The target is the DUF6593 domain-containing protein from Ceratobasidium sp. AG-Ba.

Target sequence: MTAFVLSKDCPTDATLSYEDGRPAYIVESNGKLIGKTTVISRADGEELAKLRWRALHEHEVEIGGNEMKLSGLMPKKSTFSSDRLFKNSSGEEFRWKMRSSKVQCTSVASDSDIATYHSSCMGIIGKKHPAYIDIADQGLKDQDLIVITCLIMAALQQDQTNASAAAMSSASSNVAAISS

Starting minibinder: NHKSLKEQVREYLESLRPLMEKKGKSEAYDMLMDELNEVSEEDEEMLENSMKYLKNVKAVLEAQ

In silico complex, binder last:
């Protein structure tokens, strides 16, 4: 198992580091409220993906110079599901699921745990910890793709959580981003 | 009358322009209009979601 610690619980704007503190990935956003873009890079500077977050139509992702709608990379399991699927270069299929304070990836074929994003915990109920991603050894051959899809799922979950909190104030997650 | 749903969403967004400009969100307005233009007139689910989103934008900006 390999773990990456986020510098803050913000999957669109954080440094991901190995447990020993060495940087592994850099995630940066352009700071715009609408037309937000997020770039995911390895610590050596290689850009891996660019995300274009959309308010009124489907999000877009660019990987290896290939631009597509998010459903082209990570189709939803169904219209009413938050689960999303993706395939690696060899055609192996994986499923991301949203859990309370986590997003979890499993292999579709084996139902094995592959990776988990853990939201930060203040230590009120559970042990205090920063946000982190763990990846099982069997997922390490697809590490970059798993990190990219993990950060996307975590961002979508955090927008969904913010929208639920903002619904008590009549605002959506995208609207909450505008209000800052 | 005979306005399409997309025209209704566009008119609603246009009605927000003065509020968005007053709140310093002119660039956001332009970006939202560009996004709306890309939404298919036939995509009723996306246009209904757009209308809900824009109503929430208004509520949030008015609360500031």
């Amino acid at each position: 198992m390999t773990a990456f610690v986020l510098s803050k619980d913000c999957p669109t704007d954080a440094t991901l580091s190995y447990e020993d503190g060495r940087p592994a990935y850099i995630v940066e956003s352009n700071g715009k409220l609408i037309g937000k873009t997020t770039v995911i890079s390895r610590a050596d500077g290689e850009e891996l993906a660019k995300l274009r977050w959309r308010a009124l139509h489907e999000h877009e992702v660019e990987i290896g110079g290939n631009e597509m709608k998010l459903s082209g990379l990570m189709p939803k399991k169904s219209t009413f599901s938050s689960d999303r699927l993706f395939k690696n270069s060899s055609g192996e299929e994986f499923r991301w699921k949203m859990r309370s304070s986590k997003v979890q990836c499993t292999s579709v074929a084996s139902d094995s745990d592959i990776a988990t994003y853990h939201s930060s915990c203040m230590g009120i109920i559970g042990k205090k910890h920063p946000a982190y991603i763990d990846i099982a050894d069997q997922g390490l051959k697809d590490q970059d793709l798993i990190v990219i899809t993990c950060l996307i799922m975590a961002a979508l979950q955090q927008d969904q959580t913010n929208a639920s909190a903002a619904a008590m104030s009549s605002a959506s997650s995208n609207v909450a981003a505008i209000s800052s | 009358n005979h306005k399409s749903l997309k025209e209704q969403v566009r008119e609603y967004l246009e009605s927000l322009r003065p509020l968005m400009e007053k709140k310093g969100k002119s660039e956001a307005y332009d970006m939202l209009m560009d996004e709306l233009n890309e939404v298919s007139e036939e995509d009723e689910e996306m246009l209904e979601n757009s209308m809900k989103y824009l109503k929430n934008v208004k509520a949030v900006l008015e609360a500031q």

All structures here are computed, and every effect on binding is an estimate from them that has not been tested by experiment.

## V57L

Is there any binding benefit from V57L, in the binder's third helix? Yes, a predicted benefit, and the variant becomes the working design. The valine rests against target V175 and I178, whereas the longer leucine finds no lasting partner. The binder shifts, losing the hydrogen bond from its K25 to the target's I178 backbone and the contact of its M46 with target L56. These losses leave the gain unexplained.

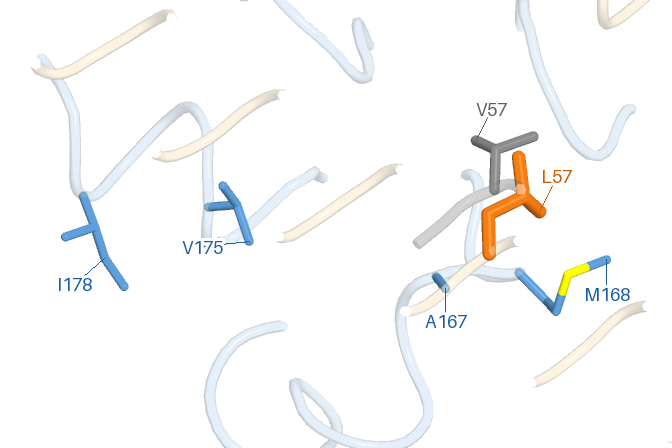
V57L near target V175 and I178, with the old side chain gray, the new one orange and target residues blue. Only one of the repeated predictions is pictured each time, with dashes for its possible hydrogen bonds; only those that persist from model to model count as bonds in the text.

## Y53S and N56H

What is the predicted binding consequence of Y53S with N56H? Decline, and a steep one. In the third helix, binder Y53 lies against target A55 and L56, while binder N56 only grazes A163, A166 and A167. The variant has no reliable placement on the target. Losing the aromatic ring is the likelier cause, though the edits are not separated.

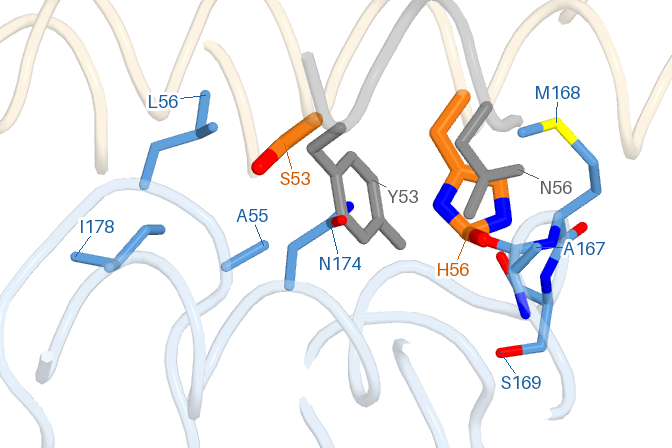
Y53S and N56H, with target residues including A55, L56 and A167.

## S50V

In the model, does S50V tighten or loosen the complex? It loosens it greatly. Binder S50, in the third helix, sits against target L56, and with valine there no convincing complex forms. A greasier side chain might seem a good match for leucine, but the branched valine may be too bulky, or the serine hydroxyl may matter.

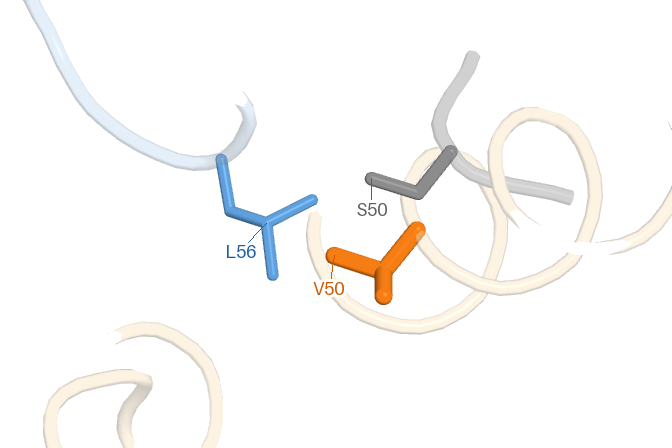
S50V beside target L56.

## E35Q and N49F

What do E35Q and N49F do to binding? They are predicted to weaken it severely. Binder E35, in the second helix, lies along the target loop from R54 to H57 and hydrogen-bonds to the backbone of A55 and L56. Binder N49, in the third, has no regular partner. The variant's position is uncertain. A neutral amide may hold backbone NH groups less well than a carboxylate, but the phenylalanine could also be responsible.

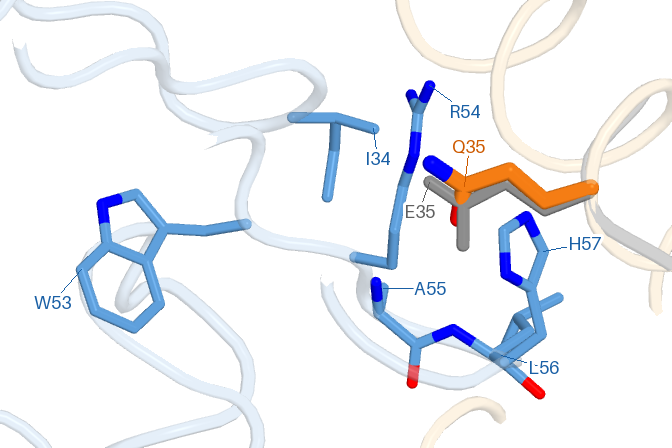
E35Q overlaid on the earlier pose, with target R54, A55, L56 and H57.

## L36R

What consequence does L36R have for binding? The model expects weaker binding. Binder L36, in the second helix, just brushes target L56, and the arginine variant cannot be placed with confidence. A long, charged side chain probably suits this nonpolar spot poorly.

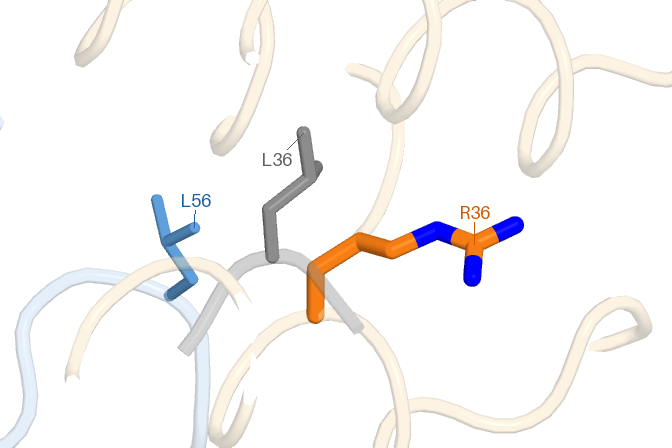
L36R beside target L56.

## Y53L

Does Y53L bring any benefit? None; it is a serious predicted liability. The binder's tyrosine covers target A55 and L56, and with leucine no dependable pose remains. This edit stands alone, so hydrophobic character is apparently not enough here: the ring's reach, its flat face or its hydroxyl seems to count.

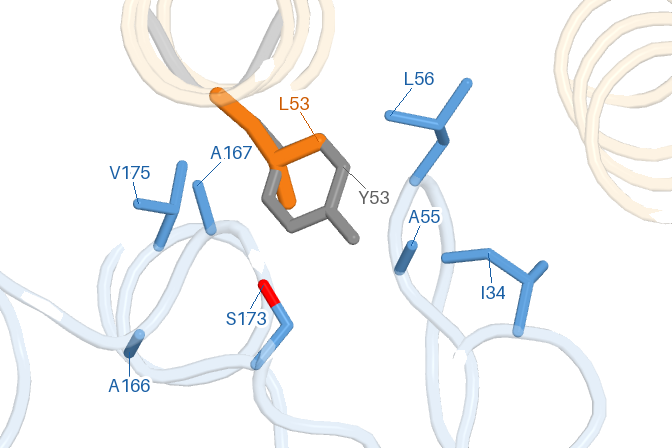
Y53L overlaid on the earlier pose, with target residues including I34, A55 and L56.

## V39I and D43N

Which word sums up the modelled effect of V39I with D43N on binding? Improvement, and both edits join the working design. They sit in the loop between the binder's second and third helices. Valine only skims target L56 and H57, while isoleucine, one carbon larger, settles against both. Position 43 makes no sustained contact before or after.

As the pose adjusts, binder E35 adds a hydrogen bond to the target's H57 backbone, and binder N56 and L57 meet target V175 and I178, respectively. Fuller packing is a plausible reason for the gain, although removing the aspartate's charge may contribute.

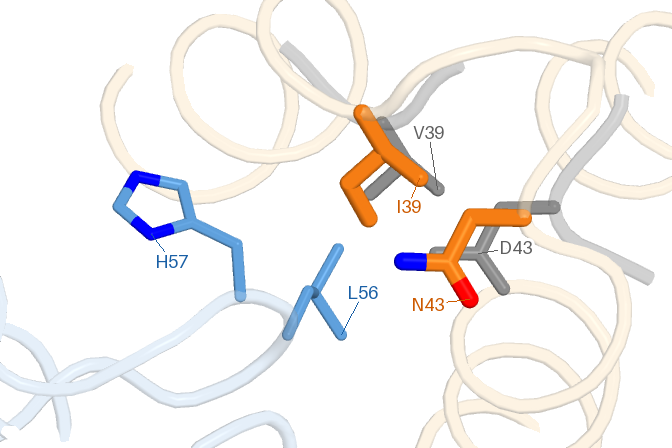
V39I and D43N, with target L56 and H57.

## E38R and N49Q

Do E38R and N49Q tighten or loosen the modelled complex? They loosen it sharply. Binder E38, late in the second helix, touches and hydrogen-bonds to target H57, though it lies near the like-charged target E60. Binder N49 has no stable contact. Arginine might be expected to relieve the repulsion, yet the variant finds no trustworthy pose. It may lose the histidine bond or be repelled by target R54, and N49Q cannot be cleared.

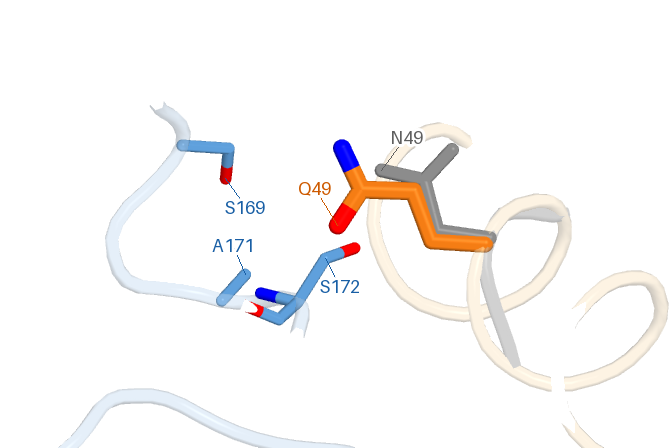
N49Q overlaid on the earlier pose, with target S169, A171 and S172.

## E27F and Y53F

How do E27F and Y53F affect binding? They weaken it in the prediction. Binder E27, in the second helix, forms a salt bridge with target K32, which phenylalanine can only lean against. At binder position 53, phenylalanine keeps target A55 and L56 and gains I34, but gives up N174 and I178.

Binder K25 regains its hold on target I178, while binder E35 and N56 lose packing against target H57 and V175. A pose survives, unlike with serine or leucine at 53, which suggests the ring matters. The decline could come from either the lost charge pair or the missing hydroxyl.

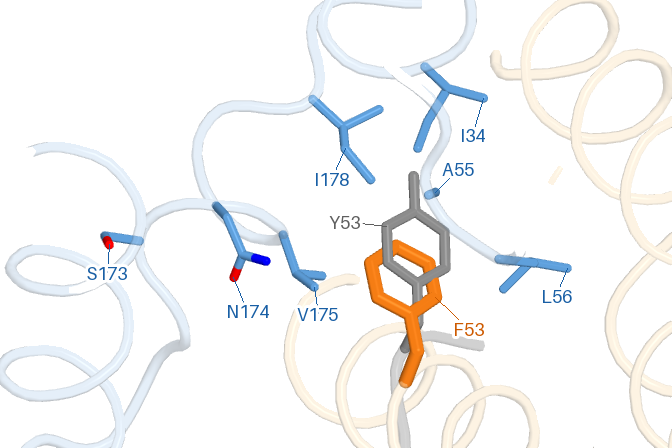
Y53F with target residues including I34, A55, L56, N174 and I178.

## E35N and Y53S

What follows for binding from E35N with Y53S? It is predicted to become much weaker. Binder E35 bonds to the backbone of target A55, L56 and H57, and binder Y53 spans target A55, L56, N174 and I178. With both shortened, the model cannot settle on an arrangement. Asparagine lacks glutamate's reach and charge, and serine lacks the ring, so either could be enough.

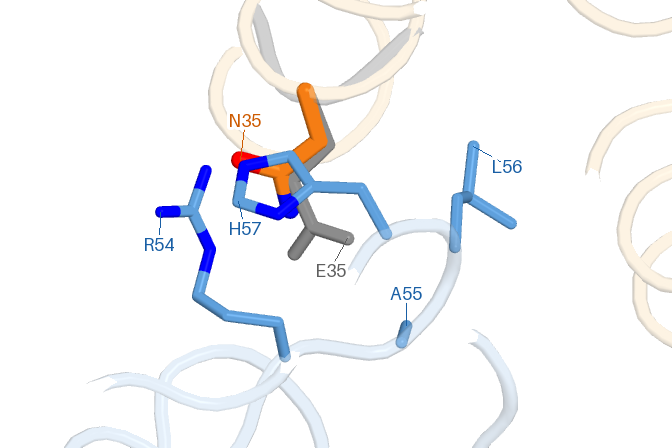
E35N overlaid on the earlier pose, with target R54 through H57.

## E27W and N56M

Is anything gained from E27W with N56M? No, the pair is a major predicted liability. Binder E27 pairs with target K32, and binder N56 rests on target V175. The two larger, nonpolar replacements leave no credible pose. This is another setback in which the salt bridge is removed, but again a second edit clouds the cause.

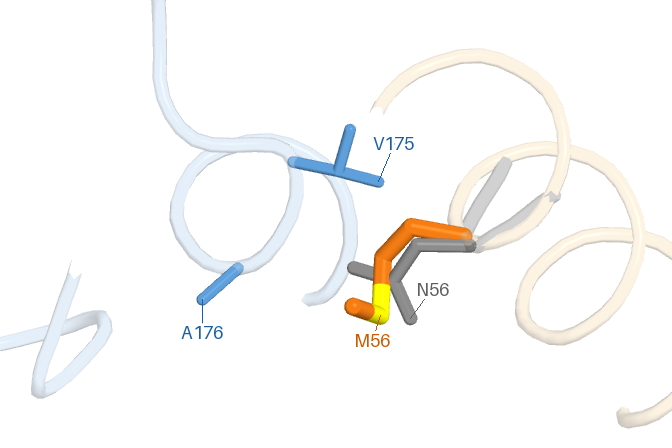
N56M overlaid on the earlier pose, with target V175 and A176.

## L36V

What does the model expect for binding from L36V? Improvement, so the edit enters the working design. The binder's leucine has only glancing contact with target L56, yet the smaller valine packs against it as the binder repositions. Binder K25 meets target L33 and binder E35 gains a further backbone hydrogen bond with target H57, while binder E38 stops packing against that histidine. Together with L36R, this suggests that a compact nonpolar residue lets the helix seat better.

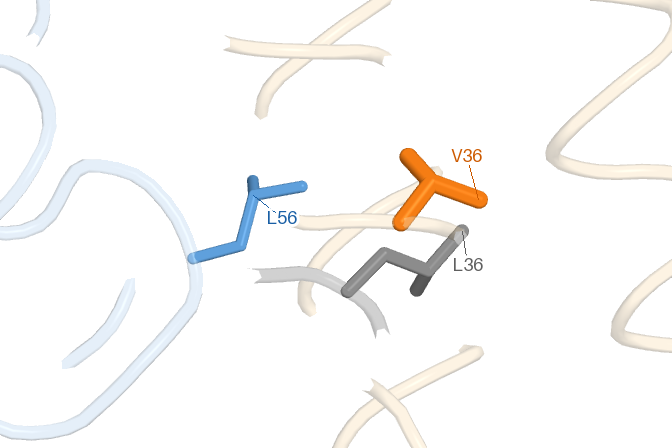
L36V beside target L56.

## N56G

Is the computed complex tighter or looser with N56G? Neither; it is about unchanged, and the edit is not kept. Binder N56 by now only grazes target A166 and A167, and glycine has no consistent contact. The pose moves, and binder E27 adds packing against target K32. The asparagine side chain appears to contribute little.

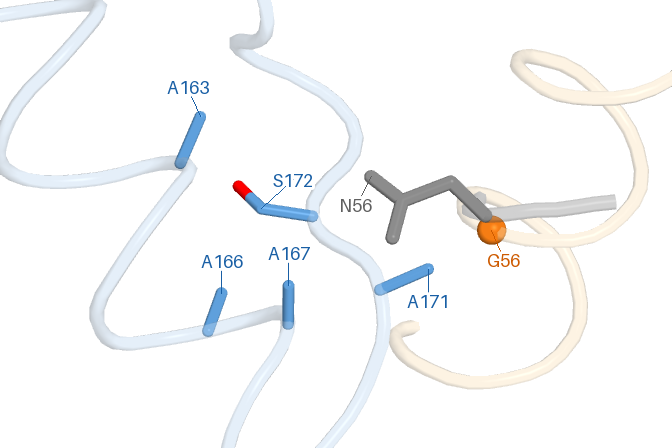
N56G with target residues including A166 and A167.

## L57H

What does L57H do to binding? It weakens predicted binding. Binder L57 has no persistent target contact at this stage, while histidine reaches target L33 in a shifted pose. The added contact does not account for the decline; perhaps the polar ring fits the binder's own packing less well than leucine.

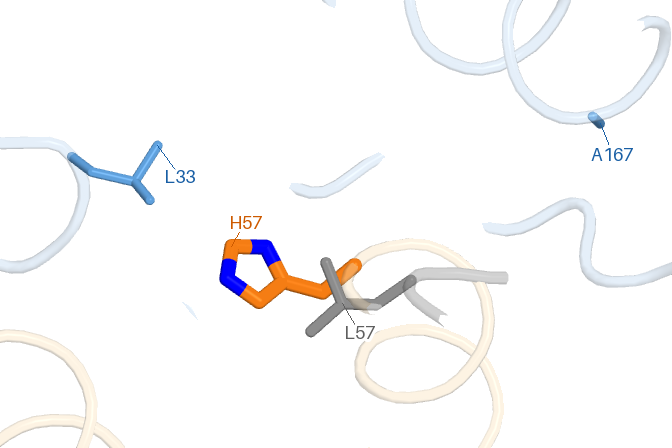
L57H with target L33 and A167.

## N49L

What is the consequence of N49L for binding? Computed binding becomes weaker. The binder's asparagine has no steady partner, whereas leucine lies against target N174, V175 and I178. That looks like a good hydrophobic match, but the binder moves and its K25 loses target L33. The new patch may draw it away from a better fit.

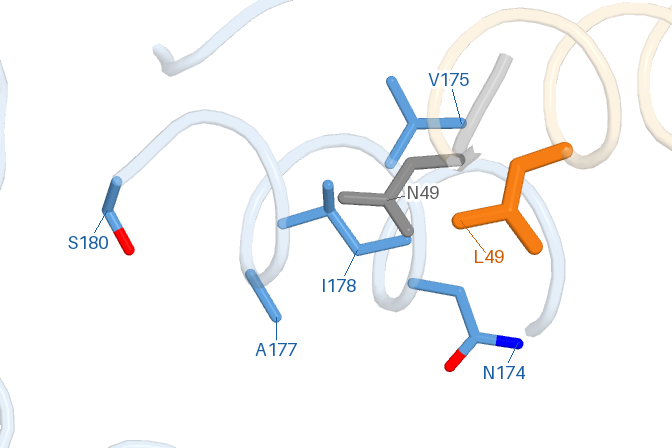
N49L with target residues including N174, V175 and I178.

## M31I and S40P

Is there a binding benefit from M31I with S40P? Yes, a predicted one, and both are carried into the working design. In the binder's second helix, methionine touches target I34 and G35, and isoleucine keeps only I34. Position 40, in the following loop, stays clear of the target as either residue. The pose shifts, bringing binder V60 against target S172. Isoleucine and proline are both less flexible than what they replace and may steady the binder, but neither can be credited alone.

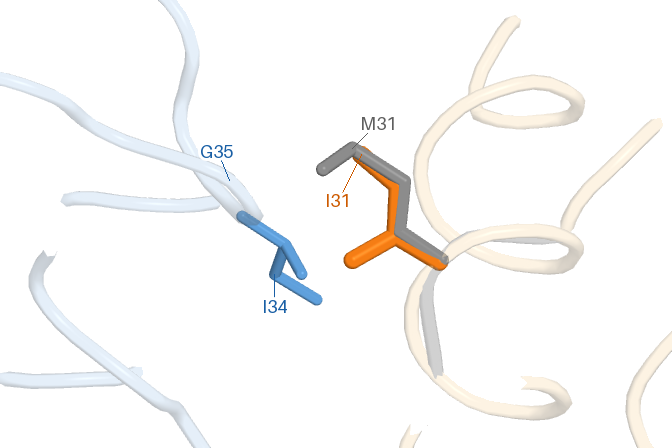
M31I with target I34 and G35, the earlier binder overlaid on the new pose.

## E35Y

What verdict describes predicted binding after E35Y? Decline, by a wide margin. Binder E35 now forms a salt bridge with target R54 as well as its hydrogen bonds to A55, L56 and H57. With tyrosine, no pose is well supported. A bulky, neutral ring presumably cannot reproduce this network, and the lone edit ties the loss to position 35.

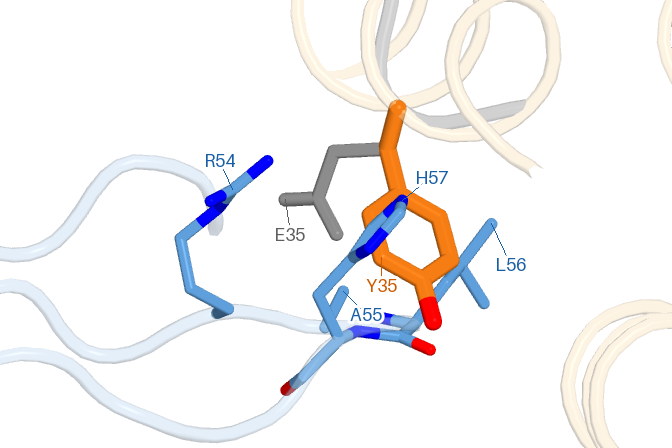
E35Y overlaid on the earlier pose, with target R54 through H57.

## E38A

Does E38A tighten or loosen the complex in the model? It loosens it, and the edit is dropped. Binder E38 has come to form a salt bridge with target R54, while alanine merely brushes target H57. Binder E35 also loses its bridge to R54 and its backbone bond with H57, and binder V60 leaves target S172. The glutamate at 38 thus seems to support its neighbor's interactions too.

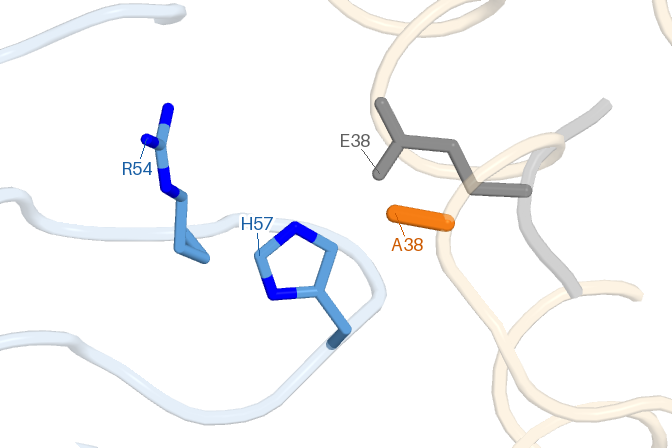
E38A with target R54 and H57.

## The resulting design

Which design comes out best? The one combining M31I, L36V, V39I, S40P, D43N and V57L, which has a confidently modelled interface and is predicted to bind far better than the start.

Final sequence: NHKSLKEQVREYLESLRPLMEKKGKSEAYDILMDEVNEIPEENEEMLENSMKYLKNLKAVLEAQ

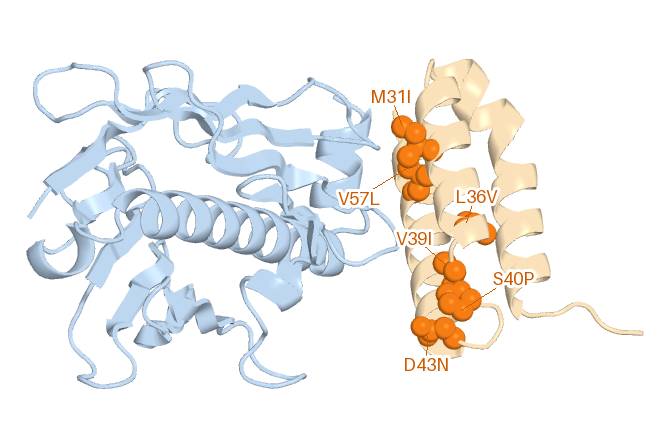
The final complex, with the target pale blue, the binder pale orange and the changed side chains as orange spheres.

What does this target want from a binder? The predictions favor a close fit around its R54–H57 loop. Glutamate at binder position 35 bonds to that loop's backbone and, with E38, pairs with target R54. Binder L32, I39, S50 and Y53 surround target L56, with a compact valine preferred at 36, serine at 50 and tyrosine at 53. Alongside, binder A28, I31 and L32 offer nonpolar surface to target I34, and binder E27 pairs with target K32, though its value is never isolated.

The predictions disfavor replacing either glutamate at 35 or 38, removing the ring at 53, and placing arginine at 36, valine at 50 or histidine at 57. They also caution against adding contacts for their own sake, since leucine at binder position 49 touches more of the target and still fares worse.